User: A tryptophan on a surface loop marks this site on the signal recognition particle 19 kDa protein from Methanobrevibacter. How does a 78-residue minibinder meet it?

Target: MITVWPQYLDKNLSLNEGRKVSKEIAVEEPKLQDIEKALKRLNLPYSTQKERSYPGKWYEKSGRILVESDKPKLELLKEISLKLQEIKQ

Starting binder: SLPDAMEAERLHDELMDLLEEAMEVGMKPLEAHRYFKAAVIARNIAINDPKNADIGLSILRRPISIVKKFIEEELKKQ

Predicted complex (target, then binder):
């Protein structure tokens, strides 16, 4: 299972703040619901944990998503982020 | 070096996953955040300062060991 935090894909965060994809493919304020929609379109199994805090943003309950995939983590994150850009157009 | 940078990124990813688990089993969020901040510094040293890459890697490995032990001990209390 690969852990996906919304902060990994957030255009408004710096790399030091937790973003893991480039600003060019990141999205503004990604929500769990949007990420779930992207995963469904990618046909990737997942489970959602709504009451979890990213270590760099411990004061927020952004939640996280556990994705079933054998891909390298960065490759998966880029794929999700690109799909999010398509959905949020 | 490139092998050091790749290892630093692997260790950083591992530590983030461990910190997520540690908070779930009882680590105080502020403590997890301190590990997060230190990990950012260590990763930057390992990637951007080749003369000190081994120091950056060492700083990443120590908290991995500590957080793994914390998780193990908390699970034993159940």
């Amino acid at each position: 299972m690969i852990t996906v935090w919304p902060q990994y894909l957030d255009k408004n965060l710096s790399l030091n703040e937790g973003r893991k994809v480039s600003k060019e493919i990141a999205v503004e304020e990604p929500k769990l619901q949007d990420i779930e929609k992207a995963l469904k379109r990618l046909n990737l199994p997942y489970s959602t944990q709504k009451e979890r805090s990213y270590p760099g943003k411990w004061y927020e309950k952004s939640g996280r998503i556990l994705v079933e995939s054998d891909k390298p983590k960065l490759e998966l994150l880029k794929e999700i982020s690109l799909k999010l850009q398509e959905i949020k157009q | 070096s490139l092998p050091d940078a790749m290892e630093a990124e692997r260790l950083h990813d591992e530590l983030m996953d461990l910190l997520e688990e540690a908070m779930e089993v009882g680590m105080k969020p502020l403590e997890a955040h301190r590990y997060f901040k230190a990990a950012v510094i260590a990763r930057n040293i390992a990637i951007n300062d080749p003369k000190n890459a081994d120091i950056g890697l060492s700083i990443l490995r120590r908290p991995i060991s500590i957080v793994k032990k914390f998780i193990e001990e908390e699970l034993k209390k159940q």

Advisor: Binder helix 1 lies against the target's Trp5, Arg52, Pro55 and Arg64. Helix 2 covers that loop tryptophan, Trp58, along with target residues Tyr54 to Gly56, Asn16 and Glu17. All structures and outcomes here are computed, with no experimental confirmation.

User: The start is our working design. Its Glu21, in helix 1, has no consistent target contact. How would you describe the impact of E21D on binding?

Advisor: Negative, the prediction says, and the variant has no reliable placement on the target. Aspartate keeps the charge on a shorter side chain, and the contacts don't explain the loss.

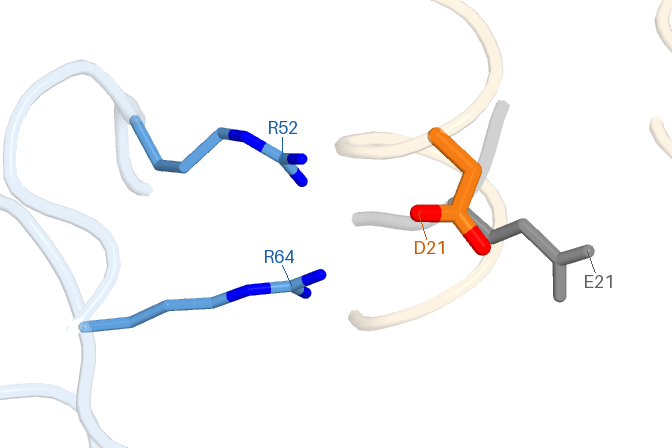
E21D, with the old side chain gray, the new one orange, and target Arg52 and Arg64 blue. In every panel, a dashed line is a polar contact in that particular model; some don't hold up in repeat predictions, and the text doesn't count them.

User: Binder Pro29, in helix 2, rests against target Trp58. Does P29V reduce predicted affinity?

Advisor: Yes, it reduces it, and the pose becomes uncertain. Proline's ring may fit the flat indole better than branched valine does.

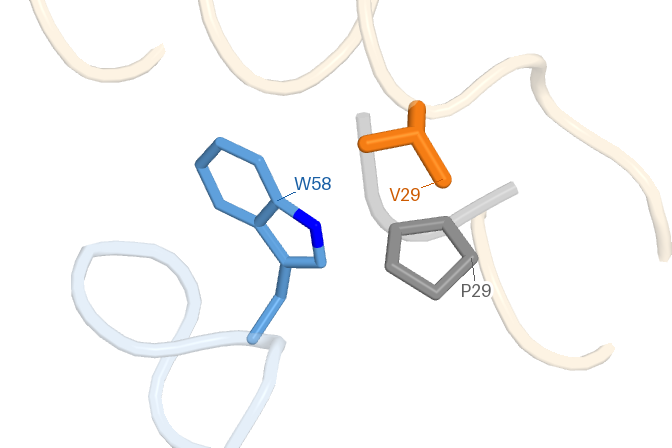
P29V beside target Trp58.

User: A turn along, binder His33 contacts target Gly56 and Trp58. Does H33Q compromise binding relative to the working design?

Advisor: Yes, it is predicted to, and no clear pose emerges. This loop may prefer a ring to a flexible amide.

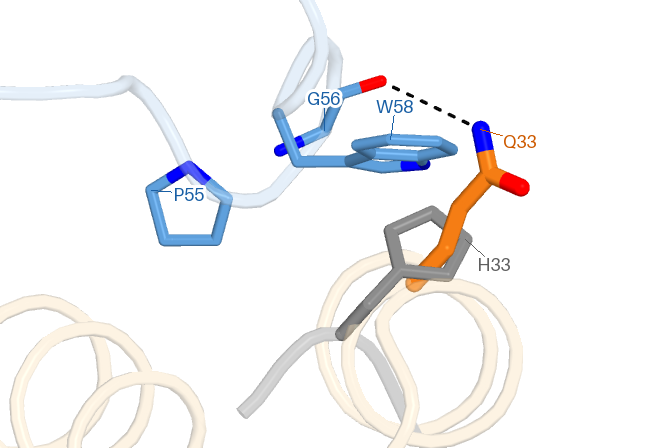
H33Q with target Pro55, Gly56 and Trp58.

User: Binder Asp17, in helix 1, grazes target Thr3. What is the expected impact of D17L?

Advisor: Strongly negative, with no dependable pose. One light contact hardly explains that, but leucine removes a negative charge near a basic part of the target, which may matter.

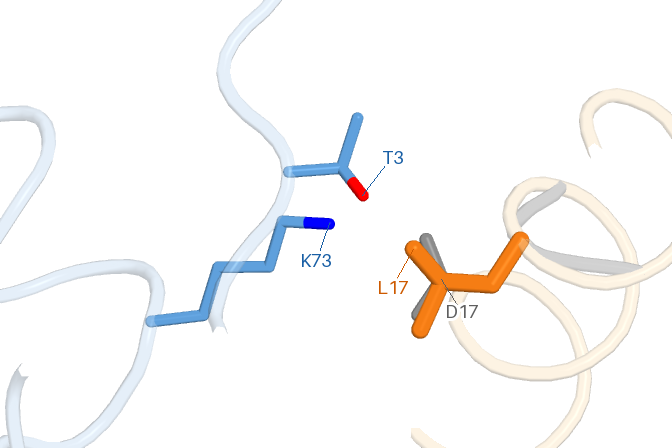
D17L overlaid on the working design's pose, with target Thr3 and Lys73.

User: Binder Phe36, in helix 2, nestles among target Glu17, Tyr54, Pro55 and Gly56. Does F36I reduce affinity?

Advisor: Yes, predicted affinity falls sharply, and the placement is unresolved. Isoleucine is hydrophobic too, but probably cannot cover the same surface as a broad ring.

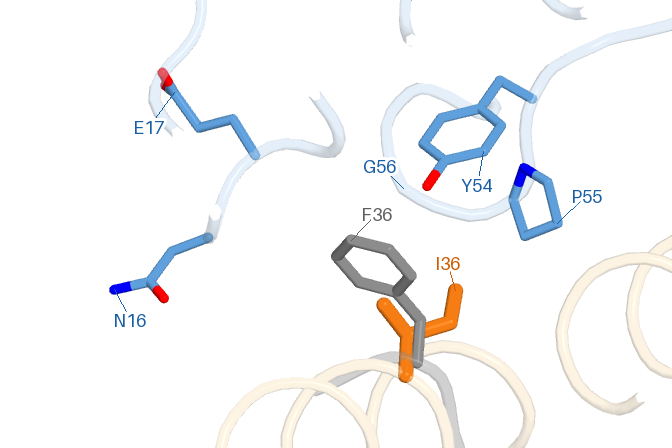
F36I among target Asn16, Glu17, Tyr54, Pro55 and Gly56.

User: Binder Met16, in helix 1, lightly touches target Tyr8, Tyr54 and Pro55. Does M16Q compromise modelled binding?

Advisor: Yes, severely, leaving no trustworthy pose. Glutamine is similar in size but polar, so these rings may need a nonpolar neighbour even where contact looks slight.

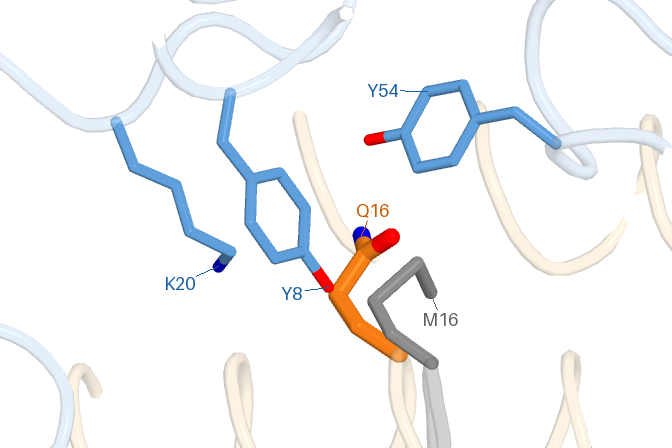
M16Q with target Tyr8, Lys20 and Tyr54.

User: Binder Glu24 lies against target Arg52 and forms a salt bridge with it. How would E24P affect binding?

Advisor: Negatively, by prediction, and the docking is unclear. Proline removes the charge and the backbone NH, so it may both break the bridge and distort helix 1.

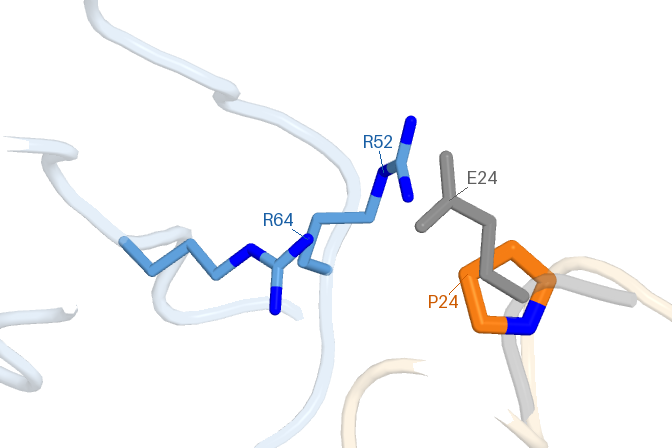
E24P overlaid on the working design's pose, with target Arg52 and Arg64.

User: Binder Leu57, in helix 3, makes no lasting target contact. Does L57K lower expected affinity?

Advisor: Yes, greatly, and the binder has no settled position. Interface contacts don't account for this. Lysine may disrupt hydrophobic packing that holds the binder's helices together.

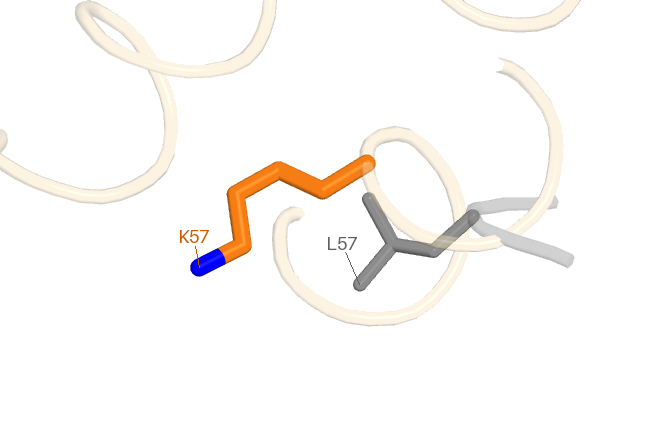
L57K, with no target residue near enough to draw.

User: Binder Asn44, in helix 2, brushes target Asn16. Does N44Y compromise binding?

Advisor: Yes, computed binding is weaker, with the pose in doubt. A small amide can hydrogen-bond to another amide, while tyrosine may be too bulky here.

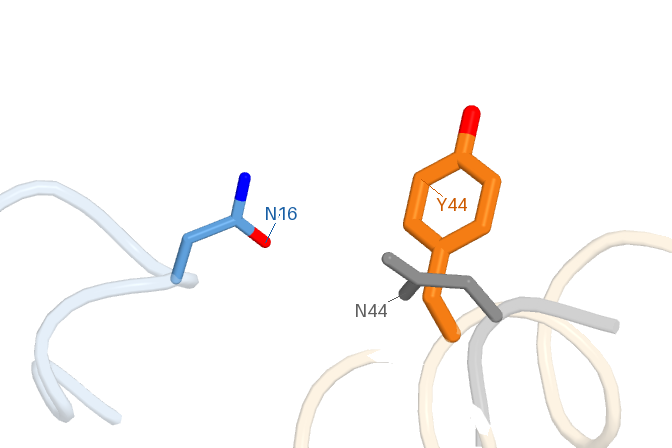
N44Y beside target Asn16.

User: Binder Asp13, in helix 1, just reaches target Lys20. How would you describe the impact of D13W?

Advisor: Negligible, as predicted, so Asp13 stays. The tryptophan lies against target Tyr8, Lys20 and Lys73. Binder Phe36 gains contact with target Gly18, while binder Leu19 loses target Pro55. The gains and losses may cancel.

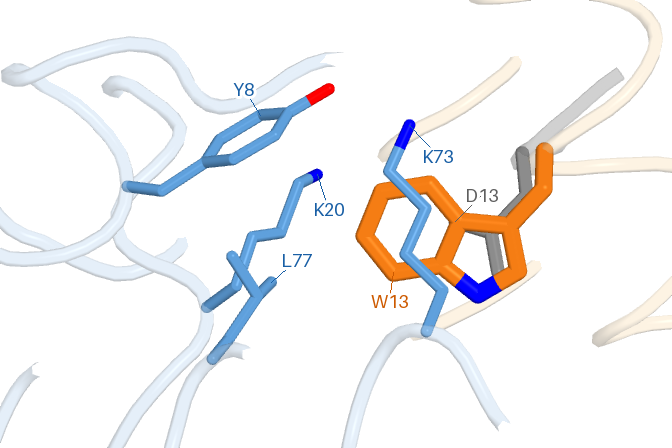
D13W with target Tyr8, Lys20, Lys73 and Leu77.

User: Binder Glu20, in helix 1, sits against target Trp5 and pairs with target Arg64. Does E20F reduce predicted affinity?

Advisor: Yes, by a large margin, and no reliable pose remains. A ring might seem to suit a tryptophan neighbour, but there is probably too little room.

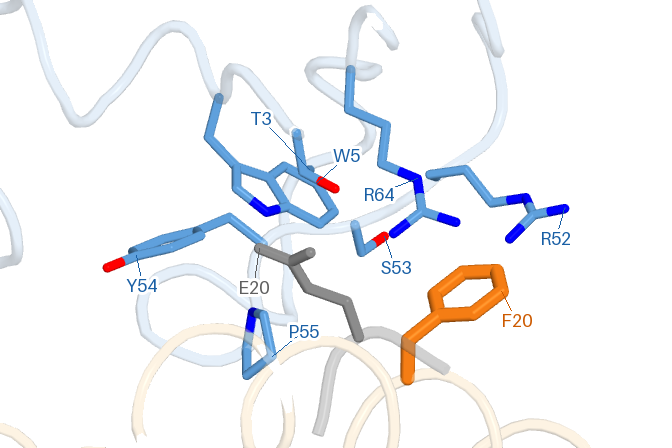
E20F among target Thr3, Trp5, Arg52, Ser53, Tyr54, Pro55 and Arg64.

User: Binder Glu9, earlier in helix 1, has marginal contact with target Lys20. Does E9L compromise binding?

Advisor: Yes, in the prediction, and the placement is uncertain. Opposite charges attract without close packing, so leucine may forfeit a useful pull on the lysine.

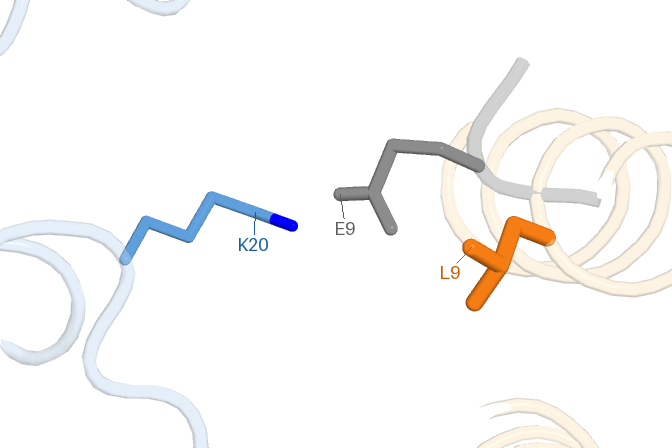
E9L beside target Lys20.

User: Back at binder Glu20, against target Trp5 and Arg64, what is the expected impact of E20M?

Advisor: Negative, with no firm pose, though milder than E20F. Methionine also gives up the charge, and may still crowd the spot despite its flexibility.

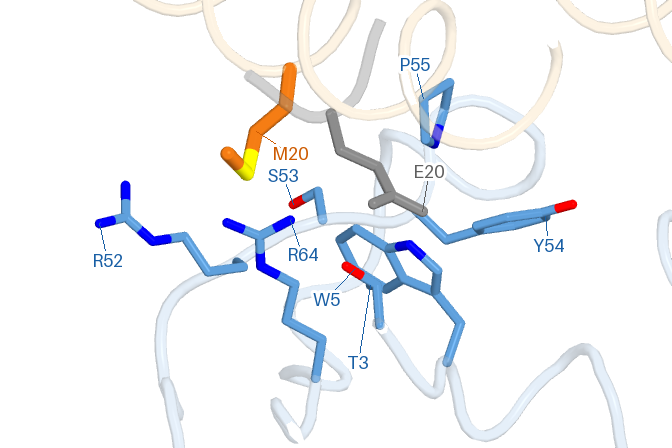
E20M with target residues including Trp5, Arg52 and Arg64.

User: Binder Phe36 spans target Glu17 and Tyr54 to Gly56. Does F36S reduce affinity?

Advisor: Yes, modelled affinity drops, and the pose is poorly defined. Small, polar serine probably leaves that surface uncovered.

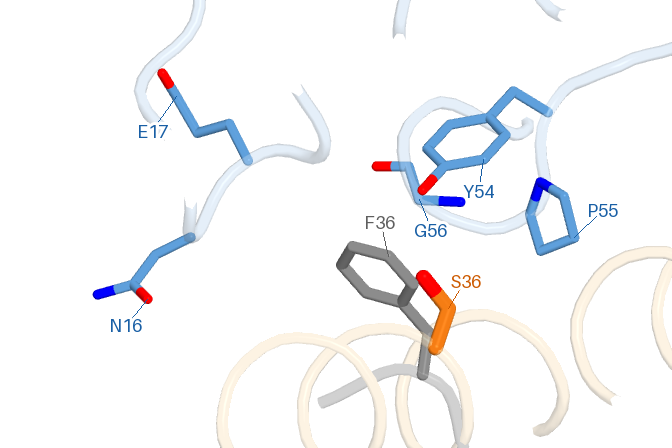
F36S among target Asn16, Glu17, Tyr54, Pro55 and Gly56.

User: Does F36T, replacing the same ring on the same patch, compromise binding?

Advisor: Yes, that is the prediction, again without a clear pose. All three replacements lose ground, suggesting that the ring matters. The contacts don't explain why isoleucine fares worst.

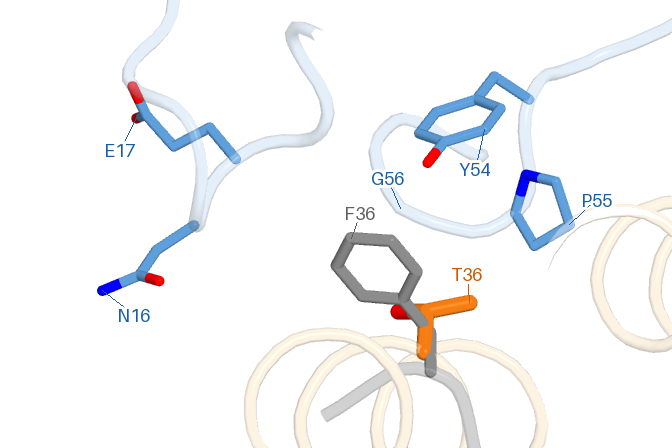
F36T among target Asn16, Glu17, Tyr54, Pro55 and Gly56.

User: Binder His33 rests on target Gly56 and Trp58. How would you describe the impact of H33Y?

Advisor: Positive, by prediction, so H33Y enters the working design. Tyr33 touches the same two residues. Its larger aromatic face probably covers the glycine backbone and indole better, which also fits the loss with ringless glutamine.

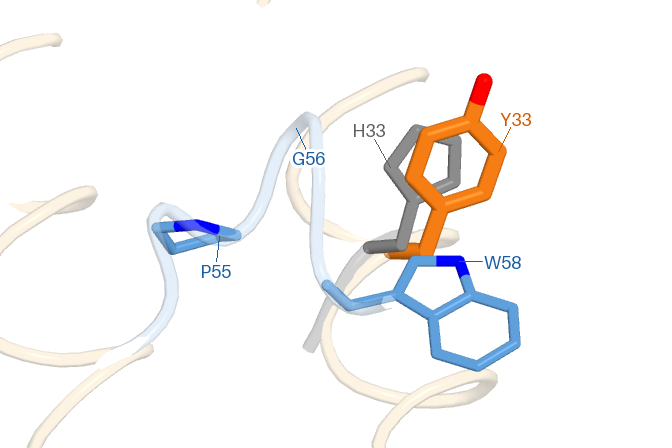
H33Y with target Pro55, Gly56 and Trp58.

User: With Tyr33 in place, binder Glu20 contacts target Trp5 and Arg52, and forms salt bridges with Arg52 and Arg64. Does E20A reduce predicted affinity?

Advisor: No, it raises it, and the change is kept. Ala20 still touches target Trp5 but loses both bridges. Binder Asp17 now pairs with target Arg64, while binder Arg43 loses a hydrogen bond to the backbone of target Leu15. Given the losses with phenylalanine and methionine, this spot probably favors a small side chain, although those variants lack Tyr33.

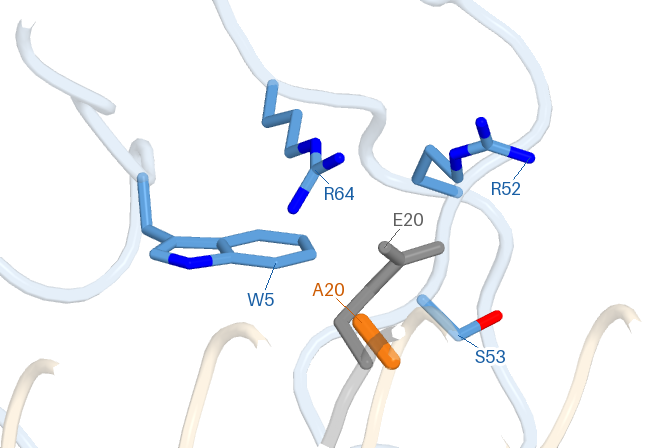
E20A with target Trp5, Arg52, Ser53 and Arg64.

User: In this working design, binder Glu21 forms salt bridges with target Arg52 and Arg64. Does E21D compromise binding here?

Advisor: No, it's a large predicted improvement, and it is kept. Asp21 holds both bridges. New ones join binder Asp13 to target Lys20 and binder Glu24 to target Lys61, while hydrogen bonds from binder His12 to target Lys20 and binder Asp13 to target Tyr8 disappear.

The same change hurts the starting design, where position 21 has no steady partner. Perhaps the shorter acid helps only once Glu20 no longer occupies the arginines, though H33Y also separates the two backgrounds.

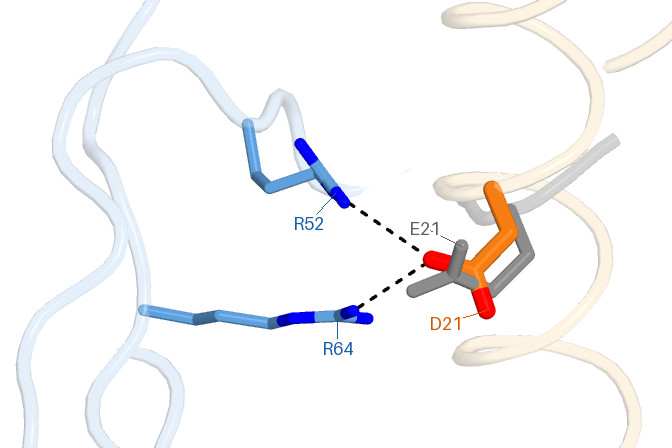
E21D with target Arg52 and Arg64.

User: Which design comes out best overall?

Advisor: The one carrying E20A+E21D+H33Y. It is predicted to bind far better than the start, with a confidently modelled interface.

Its sequence: SLPDAMEAERLHDELMDLLADAMEVGMKPLEAYRYFKAAVIARNIAINDPKNADIGLSILRRPISIVKKFIEEELKKQ

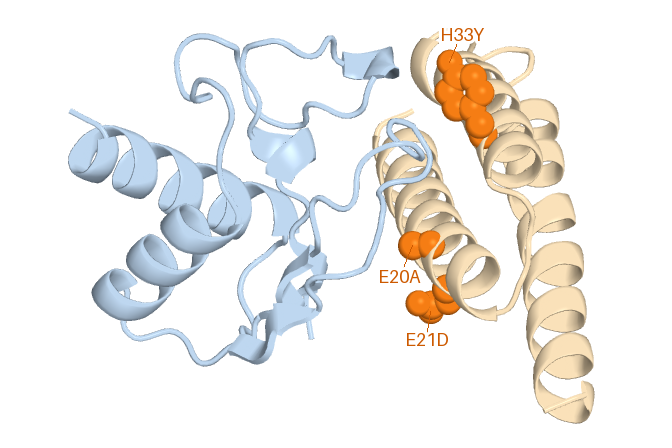
The whole complex, with the target pale blue, the binder pale orange, and side chains that differ from the start as orange spheres.

User: What does this target want from a binder?

Advisor: The predictions favor rings and nonpolar side chains over the target loop from Tyr54 to Trp58. Binder Phe36 and Tyr33 supply aromatic faces, Pro29 and Leu30 meet target Trp58, and binder Met16, Leu19 and Met23 gather around target Pro55.

They also favor acids along helix 1, facing the target's basic residues. Binder Glu9 and Asp13 pair with target Lys20, and Asp13 also reaches Lys73. Binder Asp17, Asp21 and Glu24 share target Arg52, Lys61 and Arg64. Amid these acids, a small alanine at binder position 20 suits target Trp5, and aspartate at 21 is favored once Ala20 and Tyr33 are present. At the polar edge of the best design, binder Val40 and Asn44 meet target Asn16, and binder Arg43 again hydrogen-bonds to the backbone of target Leu15.

In the binder, the predictions argue against bulk at 20 or 44, losing the rings at 29, 33 or 36, a polar amide at 16, leucine in place of the acids at 9 or 17, and proline at 24. They also favor keeping Leu57 nonpolar, even though it lies away from the target.